# Reading a minibinder's interface with flavodoxin

The target, flavodoxin from *Allobaculum*: MNIQIVYFSASGITAKAARRLGDLTNSPVFEIEPAVPYTASDLDWTNKTSRSTLEMKKPMAPVDVKTLPDHLDCDTLLIGFPVWWYQAPSIINTFLSKVDTAGMKVAPFITSGGSGMEGVESQLERNFPKIDWKQGLRITPQTTDAQLNAWIESLN

The starting 64-residue minibinder: PKKIADLTDKELDEKVKLISVEMKKVIGIDLPKSMLRDFLRRIGDGEAKARSKDFQKILKKFFQ

Predicted complex (target, then binder):
């Protein structure tokens, strides 16, 4: 199994999970960054007109990414993100629309404080039906290395 | 009234339900409870701030 890890992180929580997975699997980790970084006011979910609030009203509308990888050299892609409005952030949908996942198994991981994976998986499968989606995992500070390894092995 | 940082997980979940109602009523945003919970935890840890005046007023009803 040849793993690539990619992730978007707004607050650093997903970045920690991605680095942990990279260390456990000895695999490369790539950050999906917006071309224009989010500011604190952009991430103000209590403001109807904040950038992140407006983006999630049209979650399939493109969000410019800073850099795309030239090529994903893997048979297994792990894609990590926080859950925004019960789904993947818009930038994840943009990334998936721009990269070639042919021949790959793709599994999401989320770092949400309360939401389960089921709604996120259904939305990803609906929006990207040609991707070979595998079972995702919700990662918390209580998730053990044994649980992470069992999840990774389940992807074979 | 307690500070956000001092809440147990159960206490935070109870406050999230009440604050969610006030946000919908006062601000008109029906924010998912999991997002509100994460945002409140980050405010309590000093990693985020309540920036809007309406949200600050709501928080004053429930916290010091």
């Amino acid at each position: 199994m040849n793993i690539q890890i990619v992730y978007f992180s707004a607050s650093g929580i997903t970045a920690k999970a991605a680095r942990r997975l990279g260390d456990l699997t000895n695999s490369p980790v790539f950050e999906i960054e917006p071309a224009v970084p989010y500011t604190a006011s952009d991430l103000d979910w209590t403001n109807k007109t904040s950038r992140s609030t407006l983006e999630m009203k049209k979650p399939m509308a493109p969000v410019d990414v800073k850099t795309l990888p030239d090529h994903l050299d893997c048979d297994t892609l792990l894609i990590g993100f926080p859950v925004w409005w019960y789904q993947a952030p818009s930038i994840i949908n943009t990334f998936l629309s721009k990269v070639d996942t042919a021949g790959m198994k793709v599994a999401p991981f989320i770092t949400s404080g309360g939401s389960g994976m089921e709604g996120v998986e259904s939305q990803l499968e609906r929006n990207f039906p040609k991707i070979d989606w595998k079972q995702g995992l919700r990662i918390t500070p209580q998730t053990t290395d044994a649980q992470l390894n069992a999840w990774i092995e389940s992807l074979n | 009234p307690k500070k956000i940082a001092d809440l147990t997980d159960k206490e935070l979940d109870e406050k999230v339900k009440l604050i969610s109602v006030e946000m919908k009523k006062v601000i008109g945003i029906d924010l998912p409870k999991s997002m509100l919970r994460d945002f409140l935890r980050r405010i309590g840890d000093g990693e985020a701030k309540a920036r809007s005046k309406d949200f600050q007023k709501i928080l004053k009803k429930f916290f010091q």

The site centers on two target loops, one carrying W45, T46, N47 and K48, the other W84, W85 and Y86. The binder meets them with its three helices and the loop after helix 1, while helix 2 also reaches target S11 and G113 through S115.

Every structure and effect described here is computed, not measured. Each mutant is built on the best design so far, called the template, and compared with it.

## 1. Mutant I29L

I29L, within the binder's contact loop, has a roughly neutral influence on predicted binding. Isoleucine lies against target T46, N47, K48 and W85, and leucine keeps all but N47. An equally large hydrocarbon with different branching seems to serve about as well. The template keeps I29.

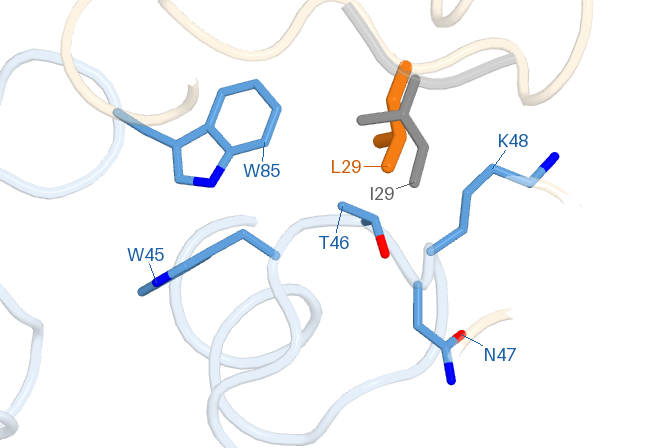
I29L near target W45, T46, N47, K48 and W85, with the old side chain gray, the new one orange and target residues blue. In every panel, a dashed line is a polar contact in that particular model; the discussion ignores those that don't recur across predictions.

## 2. Mutant L31Q

Set against the template, L31Q is predicted to bind far less well. This binder loop leucine rests on target W45 and W85, and with glutamine no reliable binding arrangement emerges. In this template, trading hydrocarbon for an amide may carry the cost of stripping water from a polar group. L31 stays.

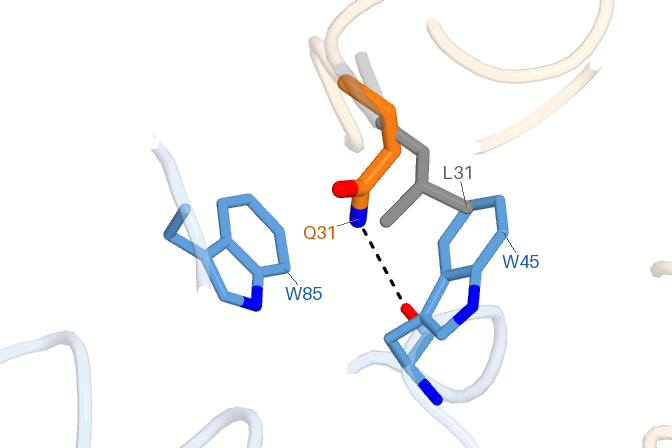
L31Q beside target W45 and W85.

## 3. Mutant L36Y

The computed affinity of L36Y declines steeply relative to the template. Binder L36, in helix 2, has no consistent target contact, and the mutant cannot be placed with confidence, so contacts do not explain the loss. The larger ring may fit poorly among its present neighbors. It is not adopted.

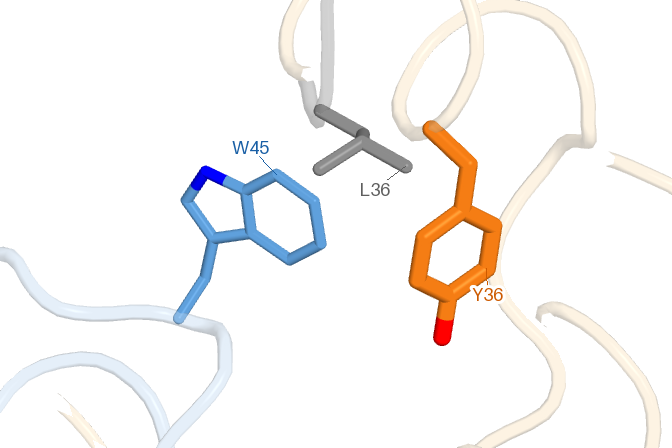
L36Y near target W45.

## 4. Mutant I29Y/R42H/R51K

When I29Y/R42H/R51K enters the template, predicted binding is greatly weakened. Originally, binder I29 contacts target T46 through K48 and W85, binder R42 meets target S11, and binder R51 grazes target A40, S41 and D44. The mutant's placement is uncertain. Tyrosine could crowd the loop, but no substitution is isolated, and all are discarded.

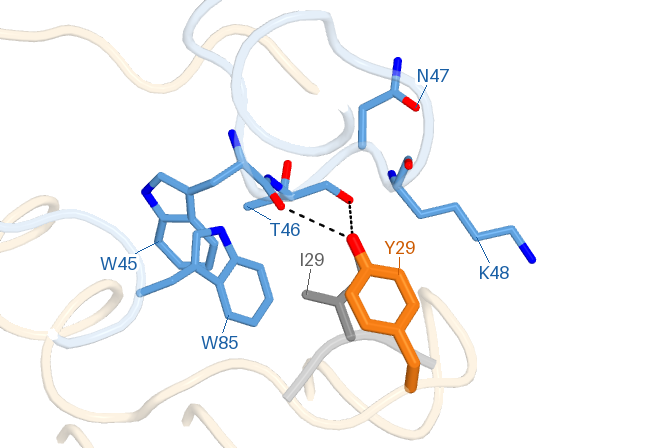
I29Y among target W45, T46, N47, K48 and W85.

## 5. Mutant P1K/I29L/L31Q

The predicted consequence of P1K/I29L/L31Q is weakened binding. Binder position 1 makes no lasting contact, L29 lacks isoleucine's contact with target N47, and Q31 retains leucine's partners, target W45 and W85. Binder M23, L36 and F39 gain contact with target W45, while contacts with target W84 and S11 disappear. Those gains apparently fail to compensate, and the template stands.

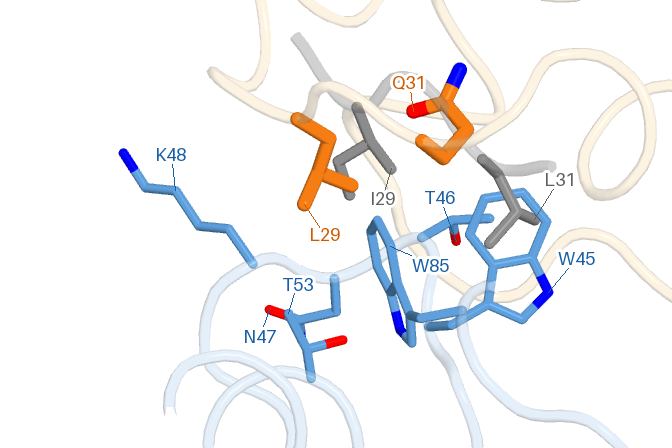
I29L/L31Q with target W45, T46, N47, K48, T53 and W85.

## 6. Mutant D38M

D38M, in the binder's second helix, is predicted to disfavor binding. Aspartate accepts a hydrogen bond from the backbone of target G113. Methionine is a poor acceptor, which may explain why the mutant finds no well-defined position on the target. D38 is retained.

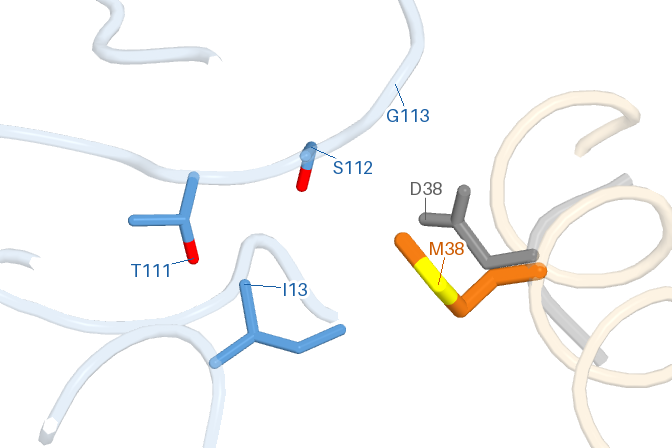
D38M near target I13, T111, S112 and G113.

## 7. Mutant M35V

Compared with the template, M35V shows far inferior predicted binding. From binder helix 2, methionine reaches target W45, W84 and W85, whereas the valine complex is unresolved. Short, branched valine probably cannot follow these aromatic surfaces as a flexible chain does, and it is also less suited to helices. M35 remains.

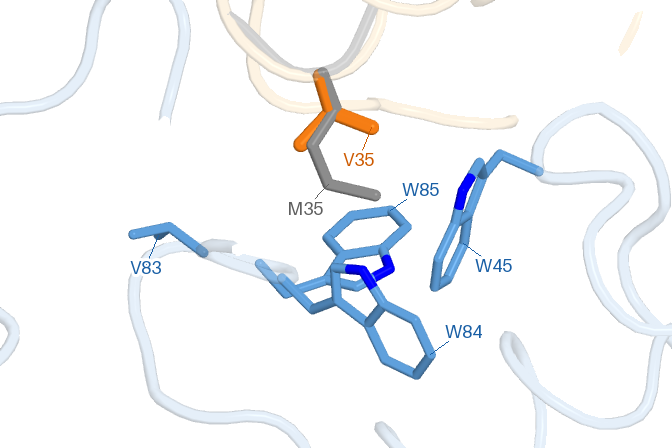
M35V laid onto the template's pose, with target W45, V83, W84 and W85.

## 8. Mutant L31I/F39Y/R51N

Modelled affinity declines for L31I/F39Y/R51N. The substitutions alter the branching against target W45 and W85, add a hydroxyl to the ring against target T46, and remove a positive charge near target D44. Any could matter, and no dependable structure separates them. None is carried forward.

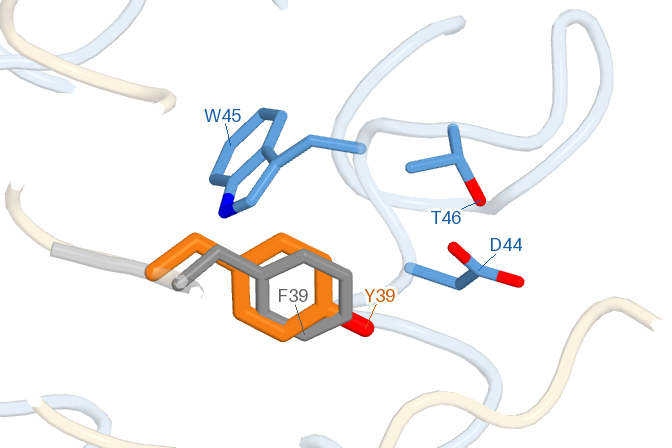
F39Y beside target D44, W45 and T46.

## 9. Mutant F55D

Introducing F55D sharply weakens predicted binding. Phenylalanine in binder helix 3 leans on target T46, which binder M23 and F39 also touch. Aspartate leaves the binding mode uncertain, plausibly because it puts a small, charged group into the nonpolar surroundings of that threonine. The template keeps F55.

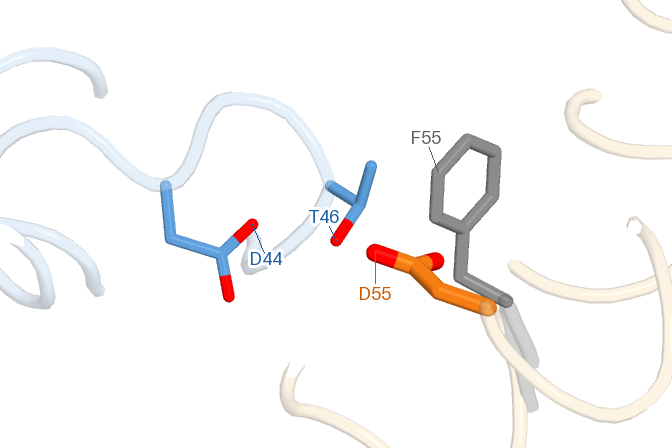
F55D overlaid on the template's pose, near target D44 and T46.

## 10. Mutant F39L

The computed consequence of F39L is strengthened binding. In binder helix 2, phenylalanine presses against target T46, while leucine only brushes it. Binder R51 gains packing against target A40, and binder S34 loses both its contact with target G114 and its hydrogen bond to target S115. The contacts offer no clear explanation, although a smaller hydrophobic residue may let the surfaces settle together. This mutant becomes the template.

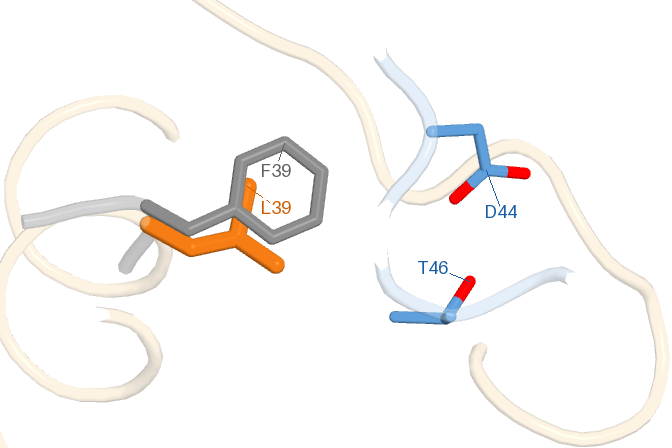
F39L near target D44 and T46.

## 11. Mutant P1K

P1K, at the binder's N-terminus, is predicted to favor binding. Neither proline nor lysine holds a steady contact with the target, so the interface does not account for the gain. The template now carries P1K/F39L.

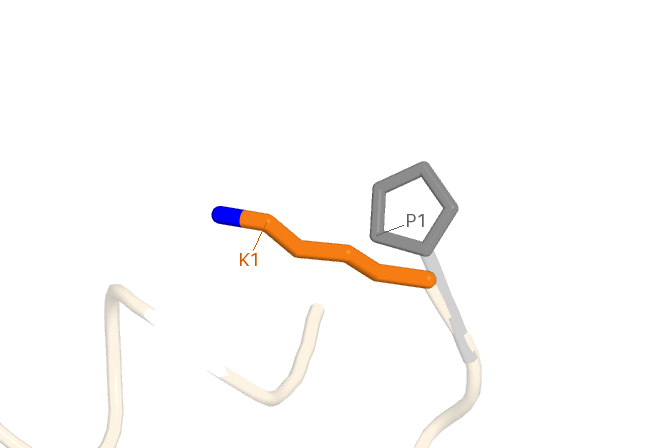
P1K, with no target residue close enough to draw.

## 12. Mutant G28Q/S34Y/S52H

Against the template, G28Q/S34Y/S52H has far poorer predicted binding. Binder G28 skims target K48, binder S34 lies against target G113, and binder S52 hydrogen-bonds to target T46. Enlarging all three leaves no trustworthy arrangement. Crowding, lost glycine flexibility and a broken hydrogen bond are all possible causes. The set is dropped.

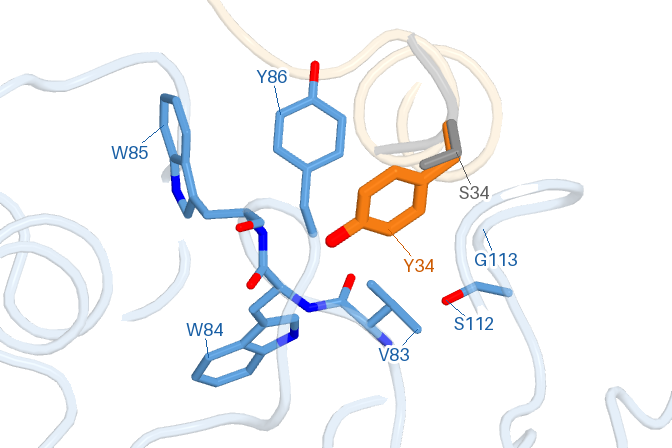
S34Y laid onto the template's pose, with target V83 through Y86, S112 and G113.

## 13. Mutant I29L/L31Q/L36Y

The computed affinity of I29L/L31Q/L36Y improves over the template, and the binder shifts on the target. Binder L29 keeps target W85 but trades target T46, N47 and K48 for M56 and K57. Binder Q31 lies against target W45 and W85, and binder Y36 reaches W45, where leucine had no steady contact.

Binder I27 moves its backbone hydrogen bond from target K48 to K57 and gains target T46, while binder D30 meets target Y86. Binder P32 and M35 release target W85 and W84, respectively.

Individually, in the starting design, these substitutions are neutral or very harmful. Their benefit therefore seems to depend on one another, on P1K/F39L, or on both. Perhaps the smaller binder L39 leaves room for tyrosine. All three join the template.

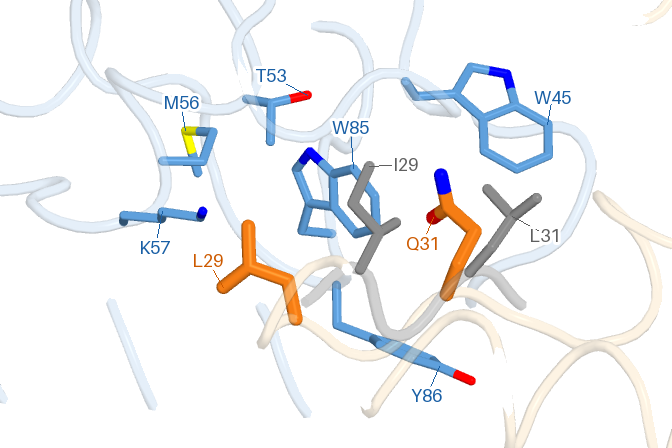
I29L/L31Q, with the old binder laid onto the new pose, near target W45, T53, M56, K57, W85 and Y86.

## 14. Mutant D54R

When D54R is introduced, predicted binding is much weakened. Aspartate in binder helix 3 packs against target K48 and forms a salt bridge with it. Arginine presumably turns that attraction into repulsion, and the binder no longer has a clear placement. D54 stays.

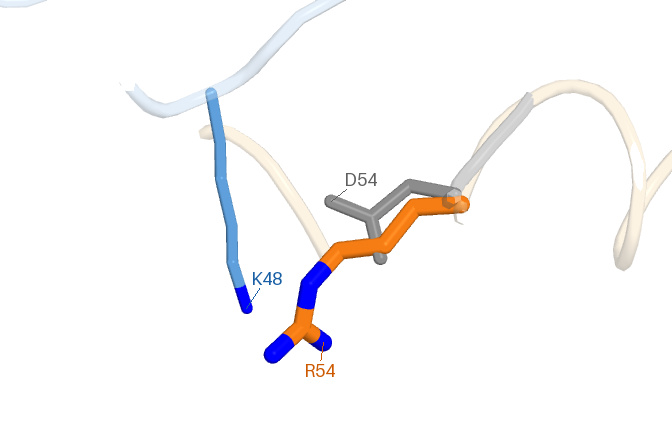
D54R overlaid on the template's pose, beside target K48.

## 15. Mutant Q31V

The expected consequence of Q31V is greatly weakened binding. Both binder side chains touch target W45 and W85, so the partners alone do not explain it. Glutamine's reach and flat amide may suit the rings better in the shifted arrangement. Valine is not kept.

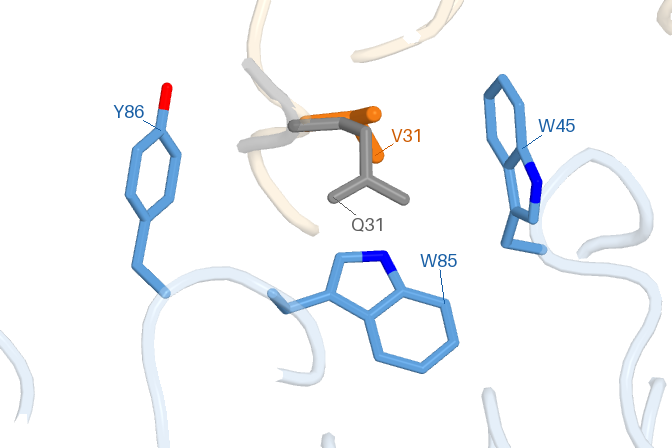
Q31V with target W45, W85 and Y86.

## 16. Mutant Q31Y

Q31Y, in the same binder loop, strongly disfavors predicted binding. Tyrosine also preserves contact with target W45 and W85. Since a smaller and a larger replacement both fare badly, exact fit appears to matter more here than hydrophobicity. The template retains Q31.

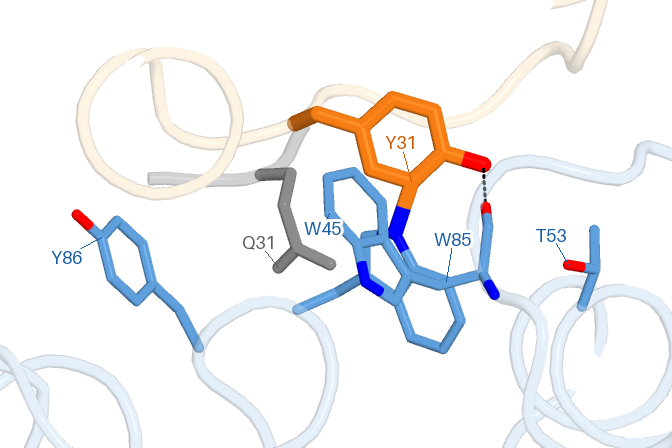
Q31Y with target W45, T53, W85 and Y86.

## 17. Mutant R51K

Set beside the template, R51K is about indistinguishable in predicted binding. Either side chain in this binder loop makes only glancing contact with target D44. Preserving the charge at such a peripheral position probably changes little, and R51 remains.

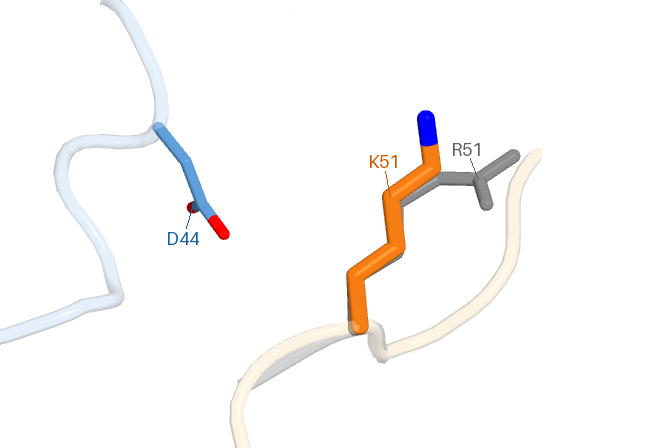
R51K near target D44.

## 18. Mutant M35F

Modelled affinity falls far below the template's with M35F. Phenylalanine still touches target W45, but the binder moves, and its Q31 and Y36 lose that tryptophan. The rigid ring seems to displace its neighbors. Together with M35V, this suggests a need for methionine's length and flexibility. The template is unchanged.

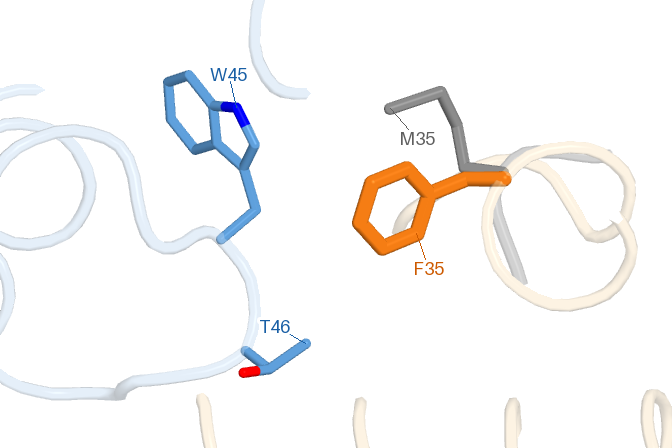
M35F beside target W45 and T46.

## What this target wants

The best design is mutant 13, which carries P1K/I29L/L31Q/L36Y/F39L and has a confidently modelled interface and far better predicted binding than the start.

Its sequence: KKKIADLTDKELDEKVKLISVEMKKVIGLDQPKSMYRDLLRRIGDGEAKARSKDFQKILKKFFQ

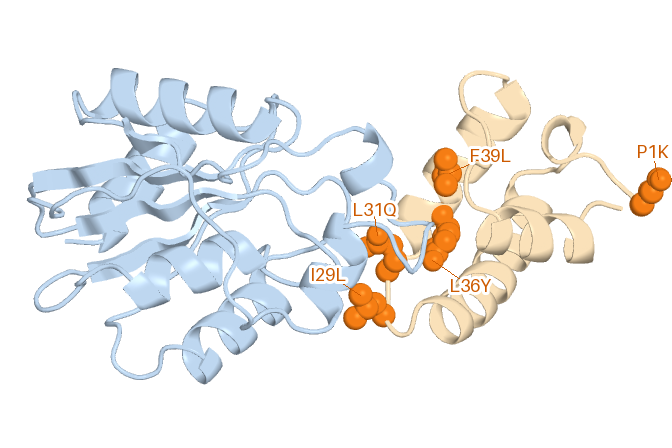
The final complex, with the target pale blue, the binder pale orange and side chains that differ from the start as orange spheres.

The predictions favor a binder that surrounds target W45 with complementary shapes: glutamine at 31, flexible methionine at 35, tyrosine at 36 and leucine at 39. Alongside, aliphatic binder L29 meets target M56, K57 and W85, the backbone of binder I27 hydrogen-bonds to target K57, and binder D30 and P32 rest on target Y86.

Around target T46, they favor hydrophobic binder M23, I27 and F55, with small, polar S52 supplying hydrogen bonds. Target K48 is best matched by an acidic residue at binder position 54.

They disfavor valine or an aromatic ring at binder positions 31 and 35, a positive charge at 54, aspartate at 55 and, at least in the starting arrangement, methionine in place of D38. Binder Q31 and Y36 are favored only in the final combination, so a substitution that fails alone can deserve another test once its neighbors change.